Researcher: The target is the S24 family peptidase from Ileibacterium valens: MTAKMEDFIKTAVSDQADFAFTLSEPYFEPMLKVGDTVAFKNAKDIEVGEYGIFLIEGKPVLRQKGNGVIRSMNPDVPDHPIDENVICVGKLLGKLYKSPEELLQ

The starting nanobody, numbered sequentially along its chain, is: QVQLQESGGGLVQAGGSLRLSCAASGRISNVIAMGWYRQAPGKERELVATITNLGNTIYADSVRGRFTIARDNAKNTVYLQMNSLNPEDTAVYYCNALSARGLDGMKMDYWGQGTQVTVSS

Structure prediction before any mutation:
């Protein structure tokens, strides 16, 4: 399933986004669900506590930055050390929504 | 939807240098990282180097200090400068692009057809 950026409600998140993608795998549950579209800003690094896209040996993962580690959103997955094989690609800005109902809780 | 055009491979003697190029075209606004992988006969494809749009890089341990990846964002072209080549570097080198802006998911690995690098002793 392919969506275009203009299919989403314009927000501060969508206006700041450098890239986005719609999740096709459940690997980021419970925080993010298959079908959610998440937006990112390009970044060389992010602050501790923030979430981002990192490459681990070239493979993209969505992780939270910790002190010297990146953490999976799944608490059963162990922390991965930040070393020469890990680079930051982008900072998570938030979810994108297709309707005002989705945006409002 | 991303096309990758590789060039620069060939035959070189040990201790020599080569420069590989890979130009991306098509939906290039979706490309967030580019890089090089290689595969020698009988071995699995392995990462050589990756560079993001902002210039963050990863190198395999076996090439660190000898190879340099660089990106010309205006041309969506990445280069791999390979110095101090040895026979263990002999492989088919593949350009890779990671795309996210297609919004179908974060799995858009696009690959070139590969270019042979052969290092003679």

Modeller: All structures and binding outcomes here are computational estimates, and none has been measured.

Researcher: The first round makes two swaps in the binder, I32D in CDR1 and A100T in CDR3. Ile32 rests against the target's Phe19 and Val89, and Ala100 against its Phe19 and Phe21. What happens?

Modeller: Computed binding goes down, so the starting design remains the parent sequence. The variant cannot be placed reliably, leaving its contacts unknown. Burying a charge on this hydrophobic patch is probably costly, though the branched threonine could also crowd it.

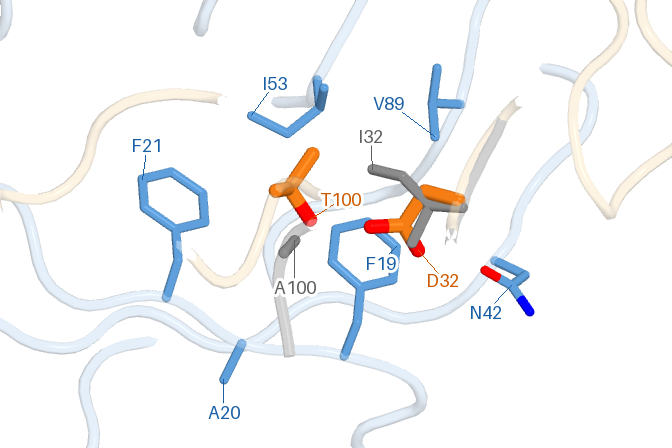
I32D and A100T are overlaid on the earlier pose near target Phe19, Phe21 and Val89, with old side chains gray, new ones orange and target residues blue. Each close-up shows one of several predicted models, with close polar atoms joined by dashes; the discussion ignores those that don't recur across predictions.

Researcher: What about N53R in CDR2, where Asn53 only grazes the target's Asn42?

Modeller: Predicted affinity increases greatly, and this becomes the parent sequence. Arg53 still only grazes Asn42, while binder Leu54 loses its backbone hydrogen bond to target Lys44, and binder Ile58 loses contact with target Val86. These contacts do not explain the gain.

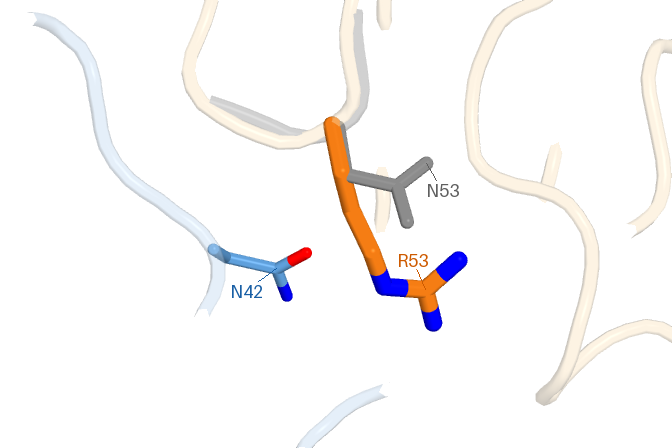
N53R is shown beside target Asn42.

Researcher: Next come I58R and G105A. Ile58 in CDR2 lies against the target's Leu55, Asn85 and Ile87, while Gly105 in CDR3 brushes its Phe21 and Thr22.

Modeller: The pair ranks far lower and is dropped. No dependable binding arrangement emerges. A long, charged arginine plausibly suits the target's leucine and isoleucine poorly, but the added methyl at 105 may also disturb the loop.

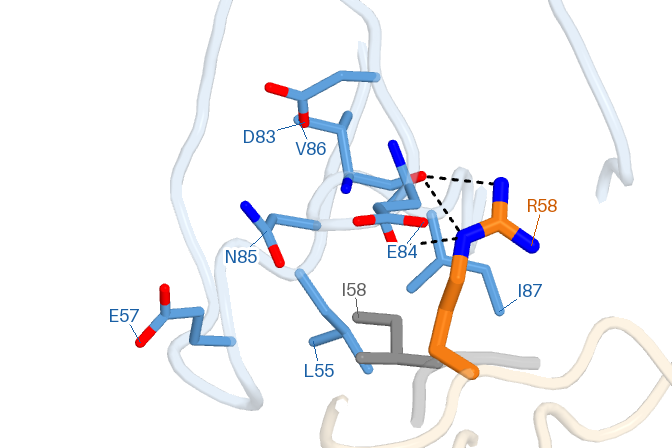
I58R is shown with target Leu55, Asn85 and Ile87.

Researcher: And I32F with D104A? Ile32 sits on the target's Phe19 and Val89, and Asp104 in CDR3 just reaches its Thr2.

Modeller: That variant underperforms in silico, so the parent sequence stays. Phe32 keeps both partners and adds target Pro60, while Ala104 skims target Thr22. The ring may fit less comfortably despite touching more, or losing the aspartate may matter.

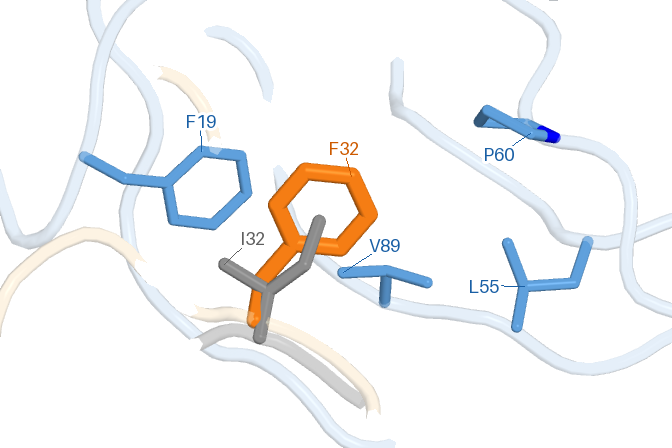
I32F is shown among target Phe19, Leu55, Pro60 and Val89.

Researcher: This round changes CDR3 with L98A and G105P. In the parent sequence, Leu98 lightly touches target Leu55 and Gly58, and Gly105 brushes target Phe21 and Thr22.

Modeller: Together they are predicted to be strongly deleterious, and neither is kept. The modelled complex is too uncertain to read. Alanine removes hydrophobic bulk and proline restricts a flexible backbone, so either might alter the loop's shape.

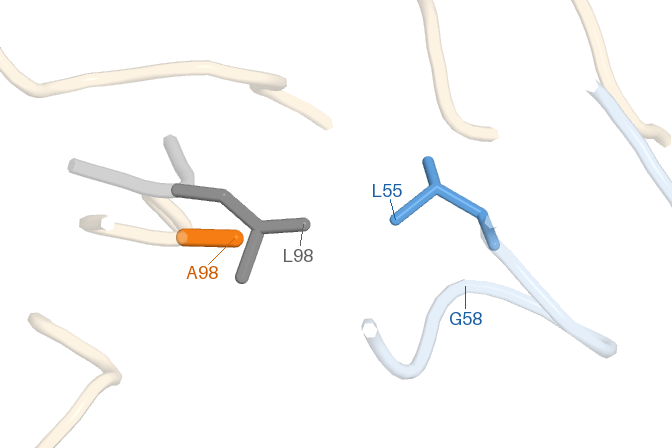
L98A is shown near target Leu55 and Gly58.

Researcher: How do R53K and R101S fare? Arg53 grazes target Asn42, and Arg101 in CDR3 has no consistent partner on the target.

Modeller: Computed binding goes up, and both swaps enter the parent sequence. Lys53 stays at the edge of Asn42, while Ser101 settles against target Thr2 and hydrogen-bonds to it through its own backbone. A smaller residue may let the loop approach the target's N-terminus, although neither swap is tested alone.

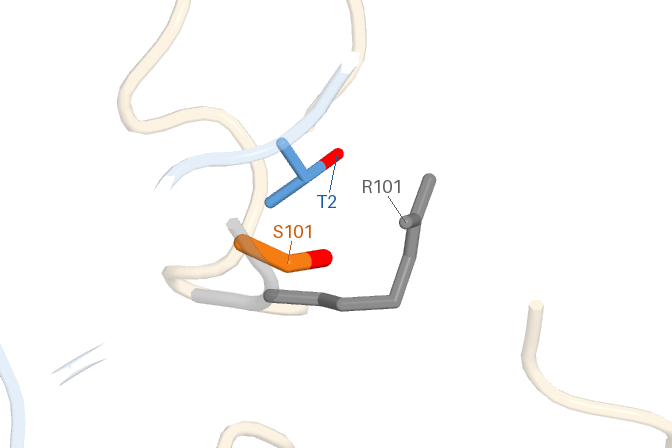
R101S is shown beside target Thr2.

Researcher: Now take N56Y and L98F. Asn56 in CDR2 hydrogen-bonds to the target backbone at Lys44 and Cys88 and leans on its Lys44 and Ile87. Leu98 now sits against target Leu55 and Pro60.

Modeller: Predicted affinity decreases sharply, leaving the parent sequence as it is. There is no trustworthy pose to inspect. Asparagine's compact amide can both donate and accept hydrogen bonds, in a geometry tyrosine probably cannot copy. The rigid ring at 98 could also be hard to accommodate.

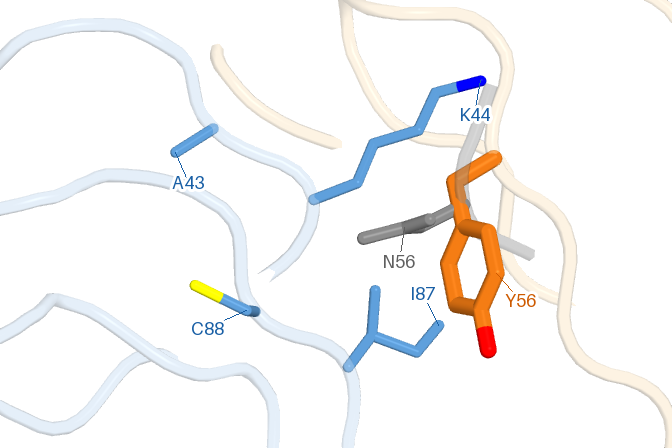
N56Y is shown with target Ala43, Lys44, Ile87 and Cys88.

Researcher: What of L103F and M106E in CDR3? Leu103 contacts target Phe21, while Met106 by now makes no lasting contact.

Modeller: This design outperforms the parent sequence in silico and replaces it. Phe103 has no stable partner, Glu106 only skims target Met1 and Thr2, and binder Ser101 stops packing against Thr2. Glutamate might suit the positively charged N-terminus, but the contacts offer no clear explanation, and neither swap can take the credit alone.

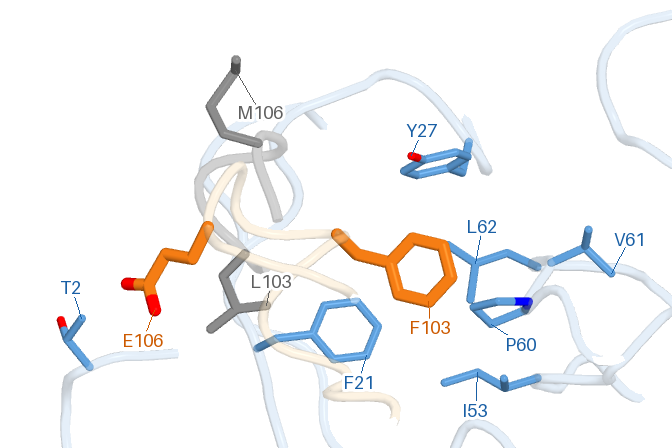
L103F and M106E are shown with target Thr2, Phe21 and Pro60, the old binder overlaid on the new pose.

Researcher: Next are A100P and K107F, also in CDR3. Ala100 lies against target Phe19 and Phe21, and Lys107 has no regular target contact.

Modeller: The pair is predicted to be neutral and is not carried forward. Pro100 retains only Phe19, while Phe107 meets target Phe21, Ile53 and Pro60. Binder Phe103 gains target Ala3, but binder Met108 loses Pro60, so gains and losses may cancel.

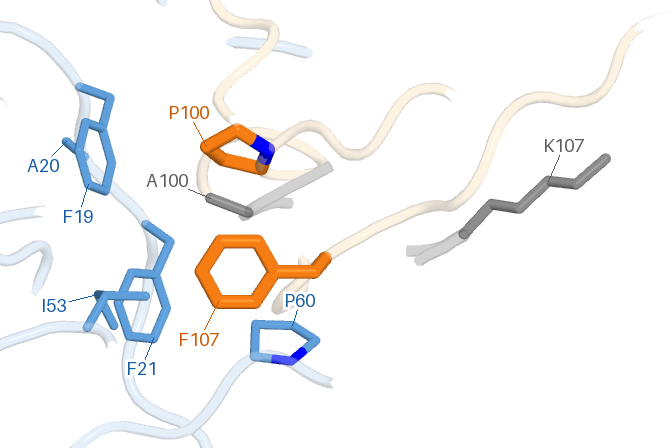
A100P and K107F are shown with target Phe19, Phe21, Ile53 and Pro60.

Researcher: And T57A alone? Thr57 in CDR2 makes only glancing contact with target Ile87.

Modeller: It ranks about level, and the parent sequence keeps threonine. Ala57 touches Ile87 just as lightly, and binder Asp104 picks up target Met1. The threonine hydroxyl apparently contributes little.

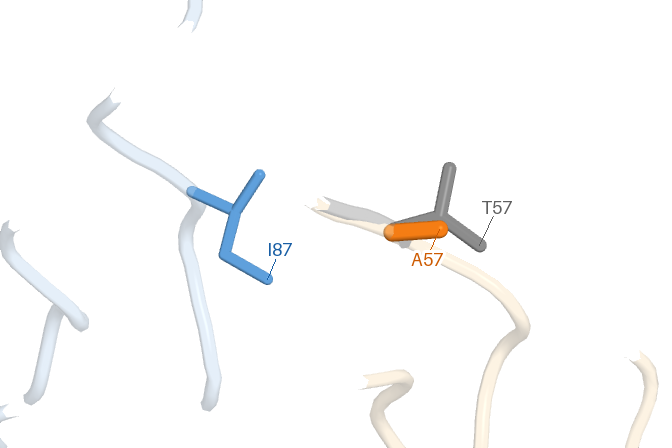
T57A is shown beside target Ile87.

Researcher: This round pairs K53R with I58D. Lys53 grazes target Asn42, and Ile58 rests on target Leu55, Asn85 and Ile87.

Modeller: Computed binding goes down steeply, and both are discarded. Arg53 now presses against Asn42, while Asp58 keeps Asn85 and Ile87 but loses Leu55. Since arginine at 53 is favorable in an earlier round, aspartate is the likelier cause: it replaces a hydrophobic contact with a charge, near the target's acidic Glu57 and Glu84.

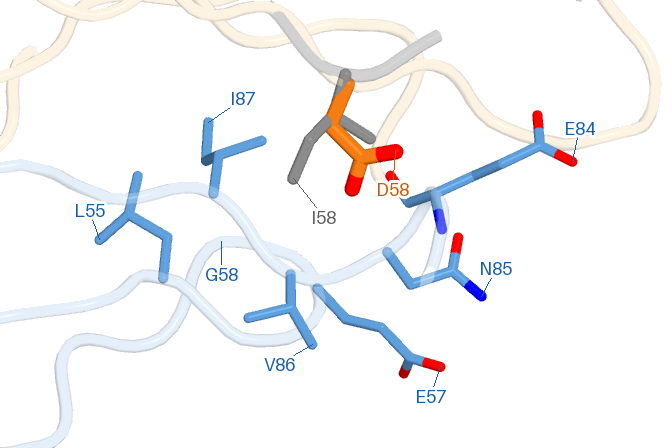
I58D is shown with target Leu55, Glu57, Glu84, Asn85 and Ile87.

Researcher: What does G102S do? Gly102 in CDR3 has no persistent contact with the target.

Modeller: Predicted affinity is essentially unchanged, so glycine stays. Ser102 touches and hydrogen-bonds to target Thr22, and binder Arg27 does likewise with target Thr2. Such polar contacts may do little more than replace bonds to water.

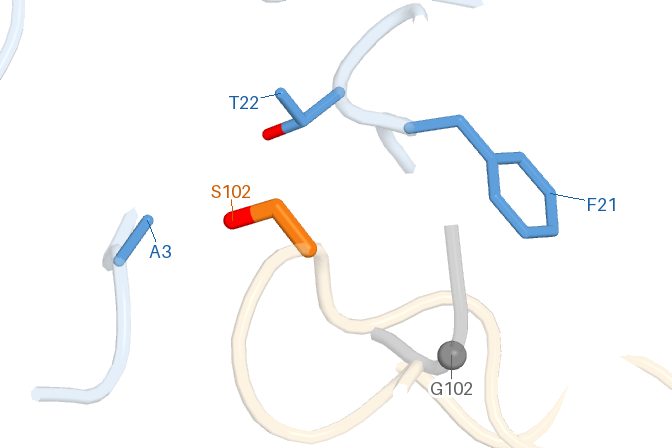
G102S is shown near target Ala3, Phe21 and Thr22, the old binder overlaid on the new pose.

Researcher: Consider S29F with E106D. Ser29 in CDR1 brushes target Asp18, and Glu106 skims target Met1 and Thr2.

Modeller: The variant ranks alongside the parent sequence without replacing it. Phe29 still only brushes Asp18, and Asp106 has no steady partner. Both positions seem too peripheral for these swaps to matter much.

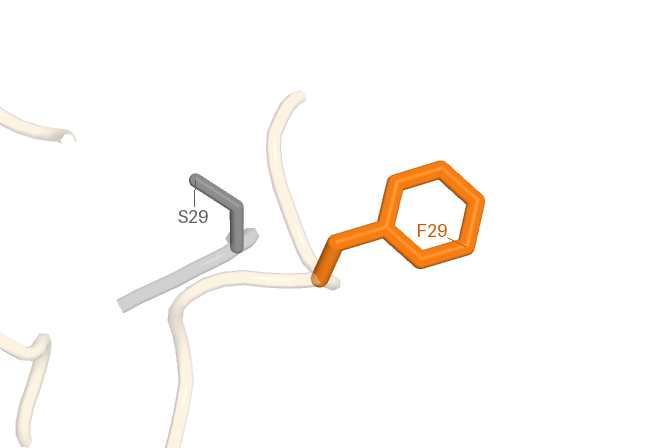
S29F is shown with no target residue close enough to draw.

Researcher: How about I32L and D104L? Ile32 contacts target Phe19 and Val89, while Asp104 just reaches target Thr2.

Modeller: The combination is predicted to be deleterious and is set aside. Leu32 adds target Phe21. Leu104 lies against the target's Phe21, Ile53, Pro60 and Leu62, and its backbone hydrogen-bonds to target Thr22 and Ser24. Binder Gly102 and Phe103 also engage Thr22. The richer contacts do not explain the decline. Position 32 may prefer isoleucine's shape, or replacing Asp104 may carry a cost for the loop.

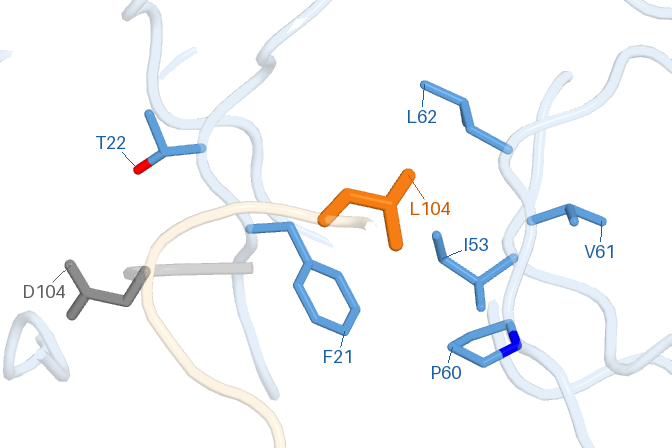
D104L is shown with target Phe21, Thr22, Ile53, Pro60 and Leu62, the old binder overlaid on the new pose.

Researcher: Then T50Y with A100T? Thr50 in CDR2 lightly touches target Leu55, Gly58 and Ile87, and Ala100 sits on target Phe19 and Phe21.

Modeller: It underperforms badly in silico, and the parent sequence holds. The binder has no reliable placement. Both swaps enlarge small residues facing the target, so crowding is plausible. Both variants containing A100T rank lower, but neither isolates it.

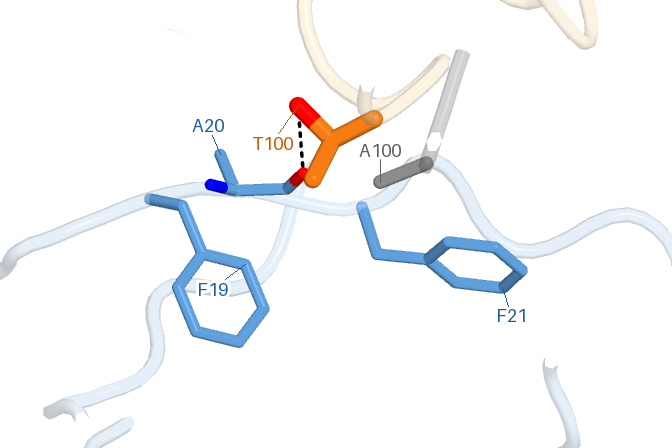
A100T is shown with target Phe19, Ala20 and Phe21.

Researcher: What about K107F by itself, given that Lys107 has no regular target partner?

Modeller: Computed binding stays about the same, so lysine remains. Phe107 again meets target Phe21, Ile53 and Pro60. Binder Phe103 gains a backbone hydrogen bond to target Thr22, and binder Asp104 settles against target Thr2. However, binder Ala100 loses Phe21 and binder Met108 loses Pro60, suggesting that the ring mostly takes over surface already in use.

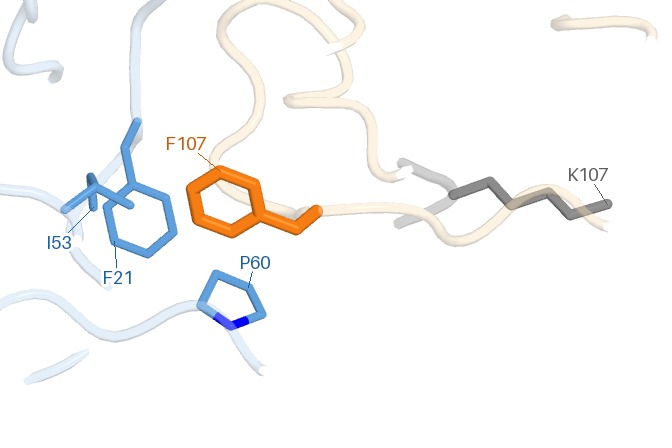
K107F is shown with target Phe21, Ile53 and Pro60, the old binder overlaid on the new pose.

Researcher: Which design comes out best overall?

Modeller: The one carrying N53K, R101S, L103F and M106E, which ranks far higher than the start and has a confidently predicted interface: QVQLQESGGGLVQAGGSLRLSCAASGRISNVIAMGWYRQAPGKERELVATITKLGNTIYADSVRGRFTIARDNAKNTVYLQMNSLNPEDTAVYYCNALSASGFDGEKMDYWGQGTQVTVSS

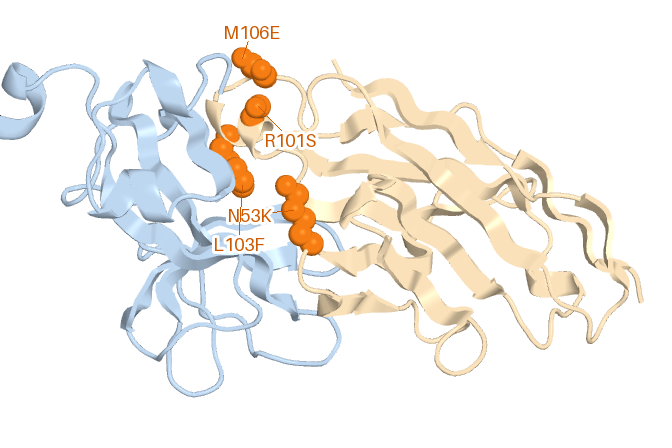
The whole final complex is shown with the target pale blue, the binder pale orange and side chains that differ from the start as orange spheres.

Researcher: So what does this target want from a binder?

Modeller: The predictions favor closely fitting nonpolar side chains over the target's strands: binder Ile32 on Phe19 and Val89, a small Ala100 on Phe19 and Phe21, Ile58 on Leu55 and Ile87, and Leu98 and Met108 on Pro60. They also favor a compact amide at binder position 56, bonding to the target backbone at Lys44 and Cys88. Binder Thr52 and Leu54, and framework Leu47 and Arg64, add contacts, though no round varies them.

The predicted gains come at the binder's margins, with a basic residue at 53 and, in paired swaps, serine at 101, phenylalanine at 103 and glutamate at 106. The predictions disfavor variants that put a charge at 58, replace Ile32 or Leu98, enlarge 50 or 56, put threonine at 100, or give up Asp104 or Gly105, although each warning rests on paired swaps. Extra contacts alone do not reliably raise computed affinity, so the favored approach is to preserve the central fit and vary its edges.